Client: The target is pilin from Pseudomonadota, with this sequence: MKHPLTLALAFVSLSSAIAMADATVQIVNQSGWELHEIYFSPASQDNWGEDHLGEDVLEQGDSLTLTGVESGNWDIRLVDEDGDECTLEDVHITESEQWVVTEDDLLGCQAATD

The starting design is a 75-residue minibinder: QKPYNGAAKEESRKEGEALIRRMSAAKLKEFRNFARNFLKSAEKFALFVVDGRPYRFTKRQAAYLLEIALRIEKQ

Predicted complex (target, then binder):
């Protein structure tokens, strides 16, 4: 019964296939650290561009939403209150998603960032 | 690794209005939905991507630019 092809439930997914809309990505900071810089850049872009937090800080429990994210590969860089970097390259984004950044996620990413 | 760029710049009213006016009809619809949702949220600022570049908006900027986007729709 766990075989998807043999369980033909006729769910009509109304309206989920209508939108050609870009993705919405929400970053929720649950790491226990303040995030002081956030960068988003298409993977094809030669530079990071600007820090999108500016003078603001993404505190524990705060979120930041990006809307209109075109399907493709994106580079993401987070810098916390201690200046430690988490860099994720070639992140393939095709649908809306939420990233809850936990302490383990942040520290693990920072350890993997050269 | 990508080289870092310099300091961030705040969007001006004229720059935000120019951005809105060069959007396609589809992108402008997406912007209006973005702005409405953001204005209802608890977030202090949000990003909206145009041509692969994220743009930062405060609630004051989003409210102003939503008004312009709605006027363009009426035309």
């Amino acid at each position: 019964m766990k075989h998807p092809l043999t369980l033909a439930l006729a769910f009509v997914s109304l309206s989920s296939a209508i939108a050609m809309a870009d993705a919405t990505v929400q970053i929720v900071n649950q790491s226990g650290w303040e995030l002081h810089e956030i960068y988003f850049s298409p993977a094809s872009q030669d530079n990071w561009g600007e820090d999108h937090l500016g003078e603001d800080v993404l505190e524990q429990g705060d979120s930041l939403t990006l809307t209109g994210v075109e399907s493709g590969n994106w580079d993401i860089r987070l810098v916390d209150e201690d200046g430690d970097e988490c860099t994720l390259e070639d992140v393939h984004i095709t649908e809306s998603e939420q990233w809850v950044v936990t302490e383990d996620d942040l520290l693990g990413c920072q350890a993997a960032t050269d | 690794q990508k080289p870092y760029n310099g300091a961030a710049k705040e969007e001006s009213r004229k720059e935000g209005e120019a951005l809105i006016r060069r959007m396609s009809a589809a992108k402008l619809k997406e912007f209006r939905n973005f702005a409405r949702n953001f204005l209802k949220s608890a977030e202090k600022f949000a990003l909206f991507v145009v041509d692969g570049r994220p743009y930062r908006f405060t609630k004051r900027q989003a409210a102003y630019l939503l008004e312009i986007a709605l006027r363009i729709e009426k035309q």

Consultant: Every structure and outcome here is a computed prediction, with no laboratory measurement behind it.

Client: What does the first round, T58V, do?

Consultant: It is predicted to be beneficial, and the variant becomes the template, the design that further swaps build on. Binder position 58 lies in a loop, where neither threonine nor the similarly shaped but nonpolar valine keeps a lasting contact with the target. The contacts do not explain the gain.

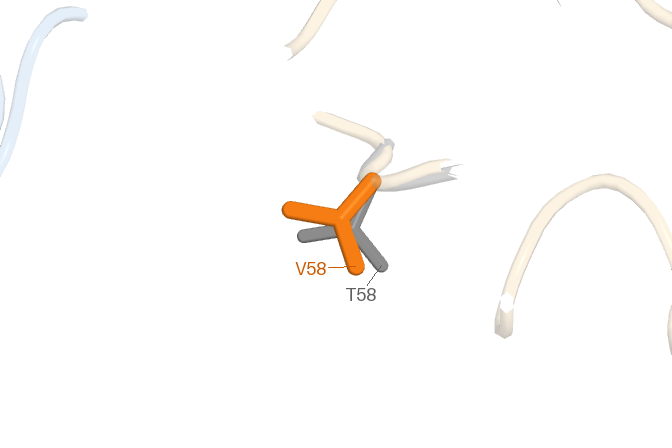
T58V, with the old side chain gray and the new one orange; target residues, blue in these close-ups, are too distant to appear here. These views use one predicted model apiece and draw its polar contacts as dashes; the text counts only contacts that most of the models share.

Client: What about Y4L/E30W/K44R?

Consultant: That is predicted to be severely harmful, so the template stays. In the template, the binder's loop residue Tyr4 rests against target Trp48 and hydrogen-bonds to target Arg77. Binder Glu30, in helix 2, lies against target Asp22, while binder Lys44, in a loop, has no regular partner. The variant cannot be placed reliably on the target, and no single swap can be blamed.

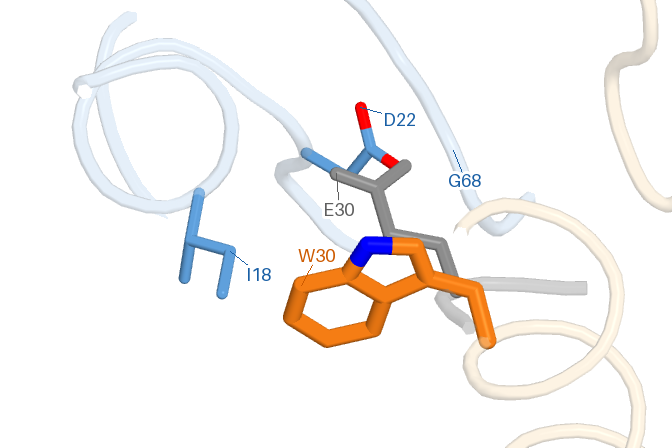
E30W, with target Ile18, Asp22 and Gly68.

Client: How does E11L fare?

Consultant: It is expected to enhance affinity and is carried forward. Neither side chain at this loop position engages the target steadily, but new backbone hydrogen bonds appear nearby: binder Asn5 pairs with target Gly49, and binder Gly6 and Ala8 with target Asp51. Binder Pro54 loses touch with target Phe40. Leucine may act indirectly, helping the binder's N-terminal loop settle along the target.

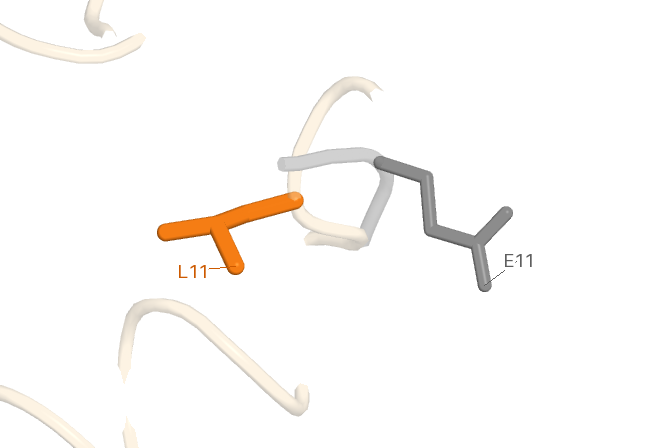
E11L, with no target residue near enough to show.

Client: And K2R/R56V?

Consultant: The pair is computed to be strongly unfavorable and is dropped. In the binder's N-terminal loop, Arg2 keeps most of lysine's contacts, including the salt bridge to target Asp75. In strand 2, binder Arg56 has a salt bridge to target Asp56 and a hydrogen bond to the backbone of target His52, whereas the short, uncharged valine only grazes that histidine. This loss seems the likelier cause, though the swaps are not separated.

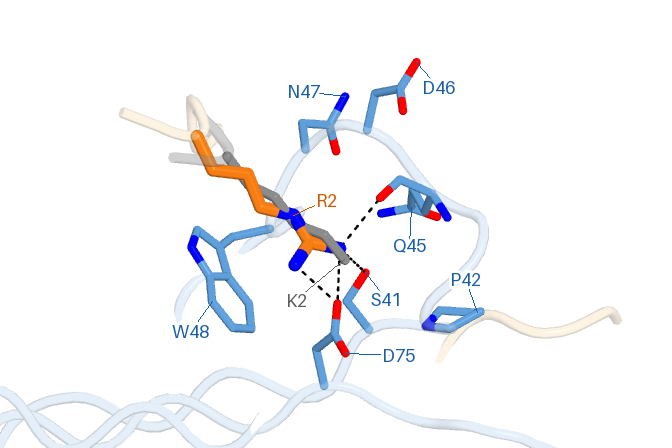
K2R, with target residues including Ser41, Trp48 and Asp75.

Client: What comes of A8L?

Consultant: It is predicted to be neutral, and the template keeps alanine. Binder Ala8, a loop residue, touches target Glu50 and shares a backbone hydrogen bond with target Asp51. Leucine gives up that bond but reaches target Gly54, while binder Lys9 and Arg56 gain hydrogen bonds to the target. The gains and the loss may cancel.

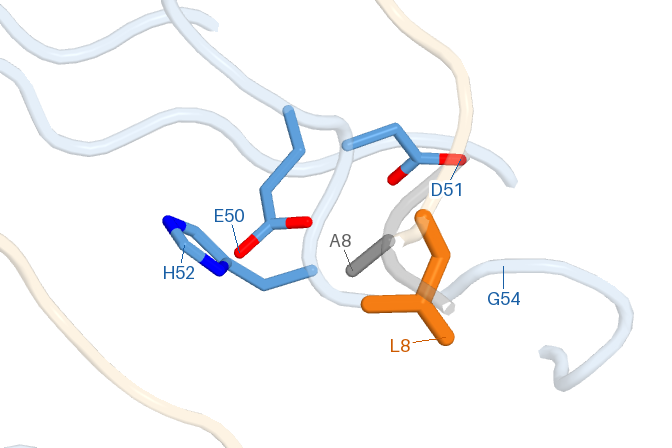
A8L, with target Glu50, Asp51, His52 and Gly54.

Client: What is the effect of F34Y?

Consultant: This swap is expected to reduce affinity sharply, so Phe34 stays. From binder helix 2, both rings lie against target Thr67, and the contacts do not account for the drop. Perhaps tyrosine's hydroxyl is costly to bury there without a partner.

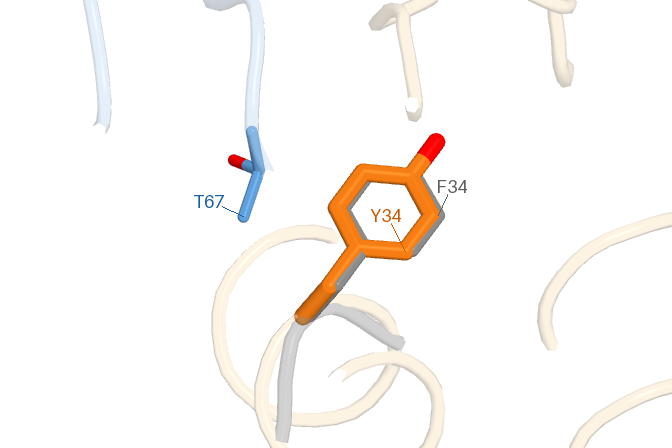
F34Y, with target Thr67.

Client: How does the round with M23L/A46S go?

Consultant: It is computed to be favorable, and both swaps enter the template. In binder strand 1, Ala46 only brushes target Leu64 and Thr65, whereas serine hydrogen-bonds to the backbone of that threonine. Binder loop position 23 has no persistent target contact either way, and binder Val49 and Pro54 lose contact with target Leu66. The new bond is a plausible reason, but Leu23 could also contribute.

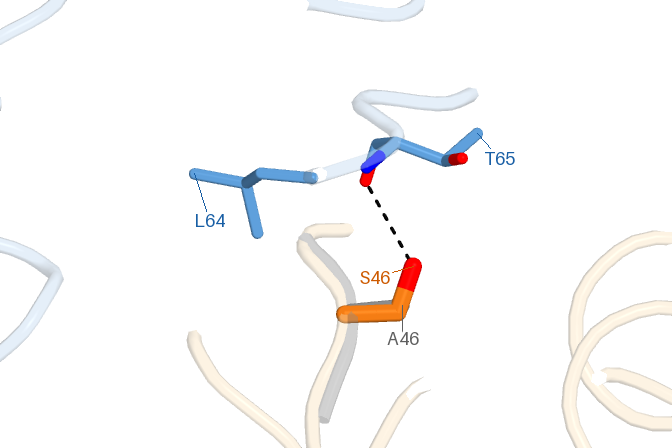
A46S, with target Leu64 and Thr65.

Client: What about N5S/E43N?

Consultant: That is predicted to be deleterious and is left out. The binder's loop residue Glu43 hydrogen-bonds to target Gln26, Ser63 and Thr65, a polar cluster that the shorter asparagine hardly reaches. Binder Ser5 keeps the backbone bond to target Gly49 but lacks asparagine's bond to target Asn47. The lost glutamate network looks more important, although this round cannot show that.

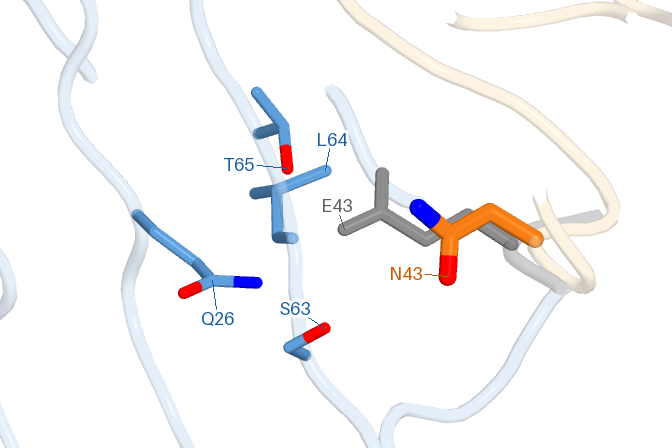
E43N, with target Gln26, Ser63, Leu64 and Thr65.

Client: And Y4R?

Consultant: It is expected to leave affinity about the same, so the template is unchanged. Binder Tyr4 lies against target Tyr39, Trp48 and Arg77, hydrogen-bonding to the last. Arginine still rests on the two aromatic residues, but loses the bond and brings a positive charge near target Arg77. A new salt bridge between binder Lys44 and target Asp56 may compensate.

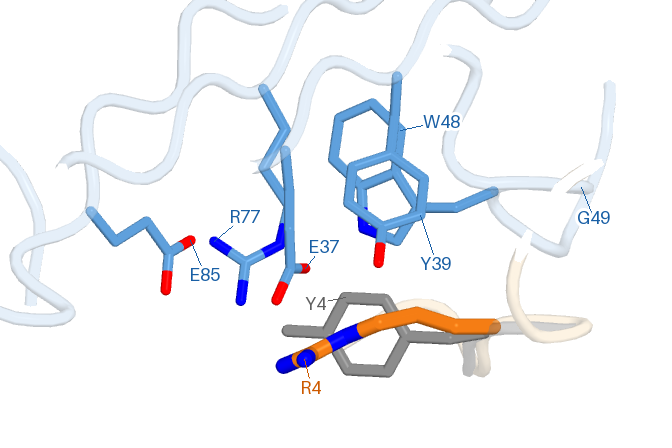
Y4R, with target residues including Tyr39, Trp48 and Arg77.

Client: What happens with N5G?

Consultant: It is predicted to be harmless, though with no gain it is not adopted. Glycine lacks binder Asn5's hydrogen bond to target Asn47 but preserves the backbone pairing with target Gly49. That suggests the main chain does the useful work at this loop position.

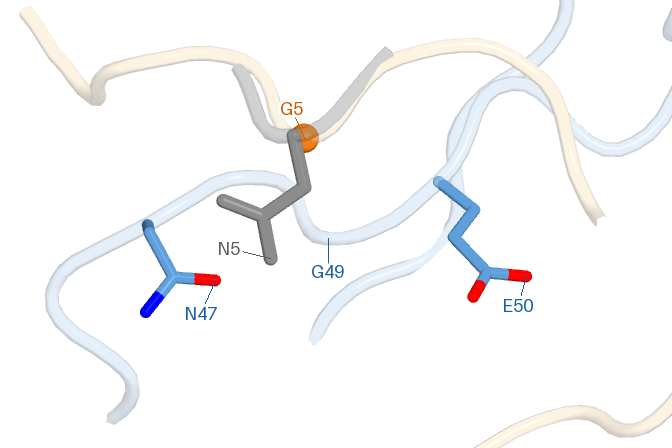
N5G, with target Asn47, Gly49 and Glu50.

Client: How about V49M?

Consultant: The swap is computed to be unfavorable, and valine stays. Binder Val49, in strand 1, pairs its backbone with target Thr67 and nestles against target Gly68 and Val69. Methionine keeps the pairing but trades target Val69 for Leu66 and Trp74, and binder Lys27 loses its hydrogen bond to the backbone of target Gly68. The longer side chain may disturb a close fit.

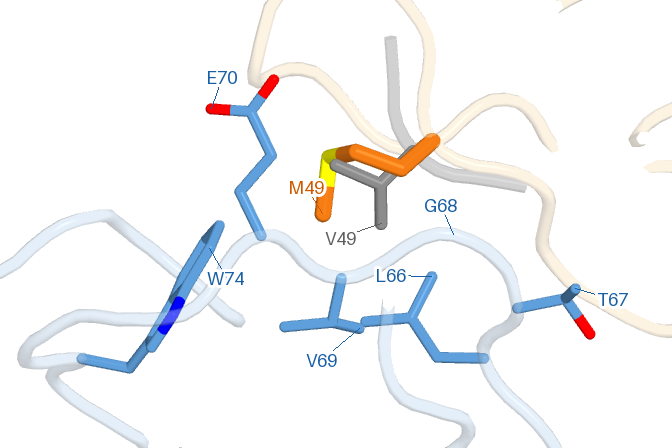
V49M, with target Leu66 through Glu70 and Trp74.

Client: What does L47I do?

Consultant: It is expected to reduce affinity and is not kept. Like binder Leu47 in strand 1, isoleucine touches target His52, Leu64 and Leu66 and makes backbone bonds to target Thr65 and Thr67. The visible loss is elsewhere, in the hydrogen bond from binder Glu43 to target Gln26. Branching closer to the backbone may shift the fit of this strand.

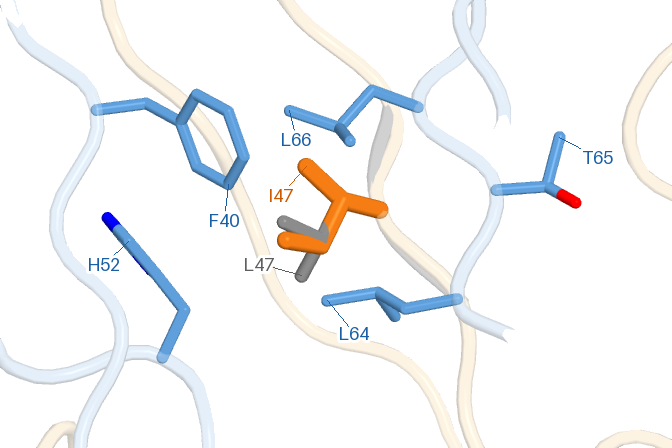
L47I, with target Phe40, His52, Leu64, Thr65 and Leu66.

Client: And F34W/P54G?

Consultant: Together they are predicted to be highly deleterious, so the template stands. Binder Phe34 normally meets target Thr67, and binder Pro54, in strand 2, sits against target Phe40 and His52. The variant has no trustworthy bound arrangement to inspect. Tryptophan might crowd its site, and glycine might remove packing and loosen the strand, but their effects cannot be told apart.

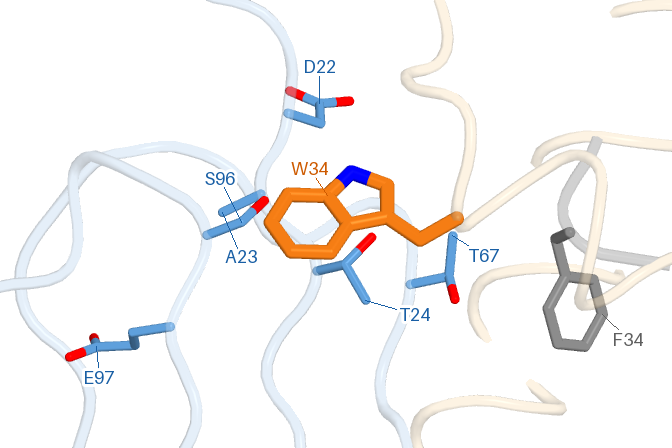
F34W, superimposed on the template's pose, with target residues including Asp22, Thr24 and Thr67.

Client: What comes of P3L/A8N/F34H?

Consultant: This set is computed to be very unfavorable and is discarded. Binder Leu3 loses proline's packing against target Asn47 but adds a backbone bond to target Asp46. Binder Asn8 still bonds to the backbone of target Asp51, and binder His34 adds a hydrogen bond to target Thr67. Meanwhile, binder Gly6 and Ser46 lose their bonds to target Asp51 and Thr65, respectively. A more polar ring at 34 is a suspect, given F34Y, but any of the three swaps could contribute.

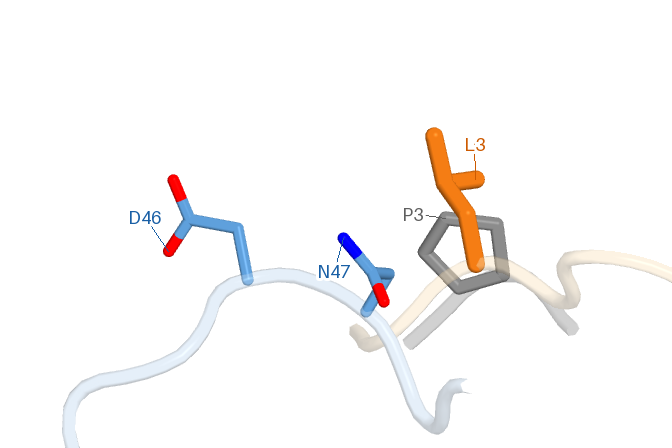
P3L, with target Asp46 and Asn47.

Client: How does V49T fare?

Consultant: It is predicted to be very harmful, and the template keeps valine. Binder Thr49 retains the backbone pairing with target Thr67 and even adds a hydrogen bond there, but loses contact with target Val69. Since threonine is nearly valine's shape, the likely problem is a hydroxyl where the target prefers a methyl group.

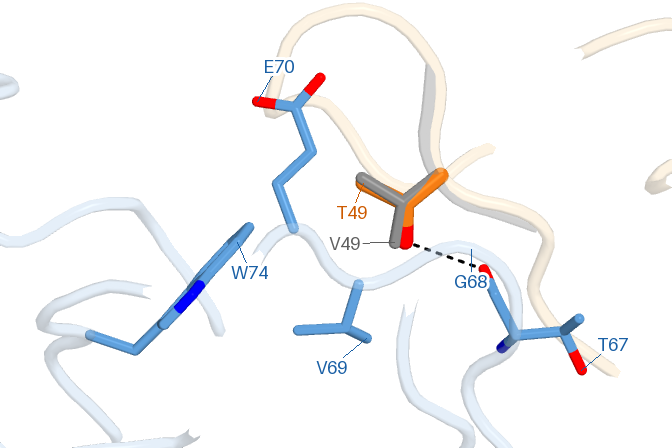
V49T, with target Thr67 through Glu70 and Trp74.

Client: And V49S?

Consultant: Serine is expected to reduce affinity greatly and is also rejected. Where binder Val49 lies against target Gly68 and Val69, this variant yields no dependable placement at all. Being both smaller and polar, serine presumably cannot supply the nonpolar packing.

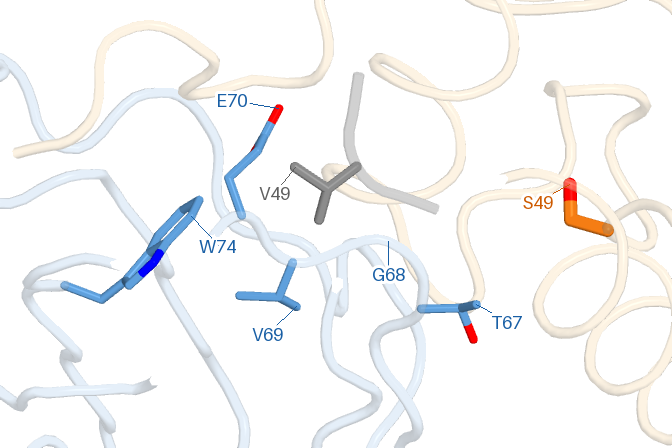
V49S, superimposed on the template's pose, with target Thr67 through Glu70 and Trp74.

Client: What about Y4R/N5G/A63R?

Consultant: The combination is predicted to be helpful, and all three swaps join the template. Binder Arg4 lies against target Tyr39, Trp48 and Arg77, despite the like charge and without tyrosine's hydrogen bond. Binder Gly5 keeps only the backbone bond to target Gly49. Binder position 63, in helix 3, makes no sustained target contact before or after. The first two swaps are each neutral alone, so the gain may come from Arg63 or from the combination; the contacts do not settle it.

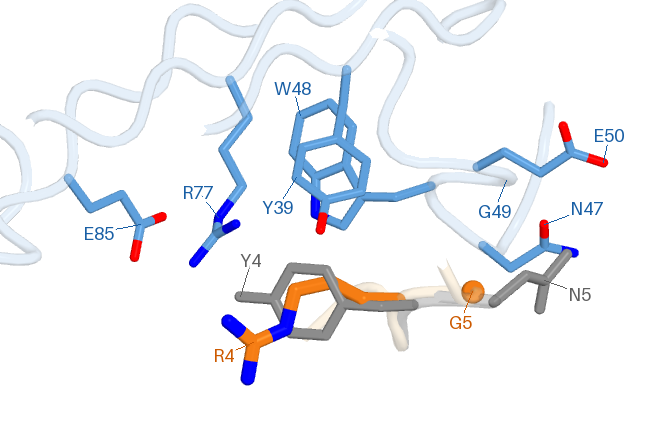
Y4R/N5G, with target residues including Tyr39, Trp48, Gly49 and Arg77.

Client: What does A8L/E30K do?

Consultant: It is computed to be unfavorable and is not adopted. Binder Lys30 replaces a like-charge contact with target Asp22 by a salt bridge, which looks attractive. But binder Leu8 moves onto target Gly54, losing alanine's contact with target Glu50 and its backbone bond to target Asp51. Binder Arg4 also leaves target Tyr39 and Trp48, and the binder's own Asp51 loses a hydrogen bond to target Glu70. A dislodged N-terminal loop may outweigh the salt bridge, though A8L alone is neutral on an earlier template, so the cause is uncertain.

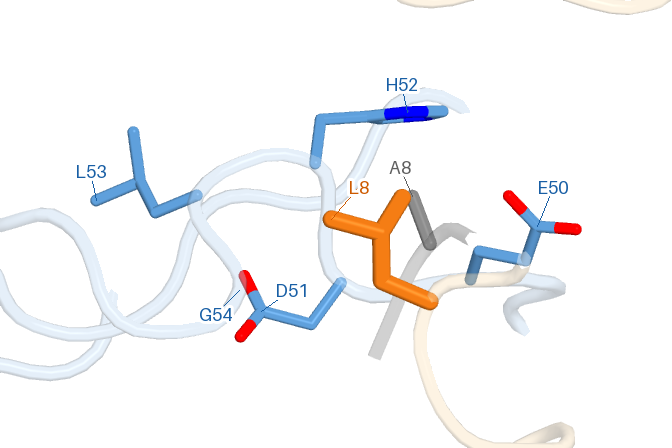
A8L, with target Glu50 through Gly54.

Client: Which design is best overall?

Consultant: The template from round 17, carrying Y4R/N5G/E11L/M23L/A46S/T58V/A63R. It is computed to be far more favorable than the start, with a confidently predicted interface.

Its sequence is: QKPRGGAAKELSRKEGEALIRRLSAAKLKEFRNFARNFLKSAEKFSLFVVDGRPYRFVKRQARYLLEIALRIEKQ

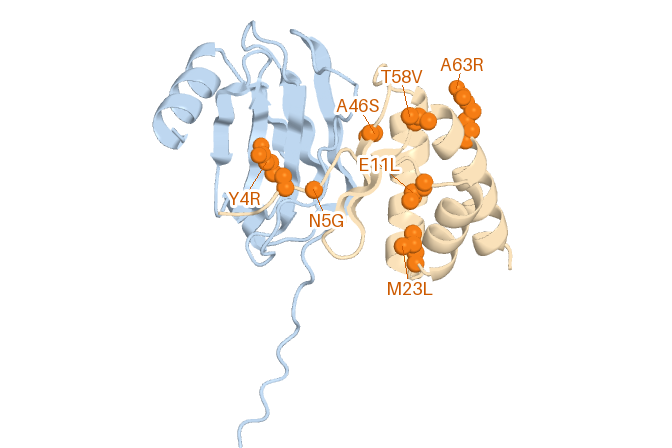
The final complex, with the target pale blue, the binder pale orange and side chains that differ from the start as orange spheres.

Client: So what does this target want from a binder?

Consultant: The predictions favor a binder strand that pairs with the backbone of target Thr65 and Thr67 and carries closely fitting nonpolar side chains: leucine at 47, and valine at 49 against target Gly68, Val69 and Trp74. Beside it, they favor a plain phenyl ring at binder position 34, over target Thr67.

Around that core, they appear to favor long charged side chains, with binder Glu43 reaching target Gln26, Ser63 and Thr65, and binder Arg56 reaching target His52 and Asp56. A small hydrogen-bonding serine seems to suit binder position 46. The evidence for all three comes from combined swaps.

They also favor an N-terminal loop whose backbone pairs with target Trp48, Gly49 and Asp51, with some freedom in the side chains at binder positions 4 and 5. Nonpolar Leu11 and Val58 in the binder help without steady target contact.

The predictions argue against polar or longer residues at binder position 49, isoleucine at 47, tyrosine and probably other rings at 34, and probably shorter side chains at 43 or 56. They do not reward an extra hydrogen bond or salt bridge that comes with the loss of key packing.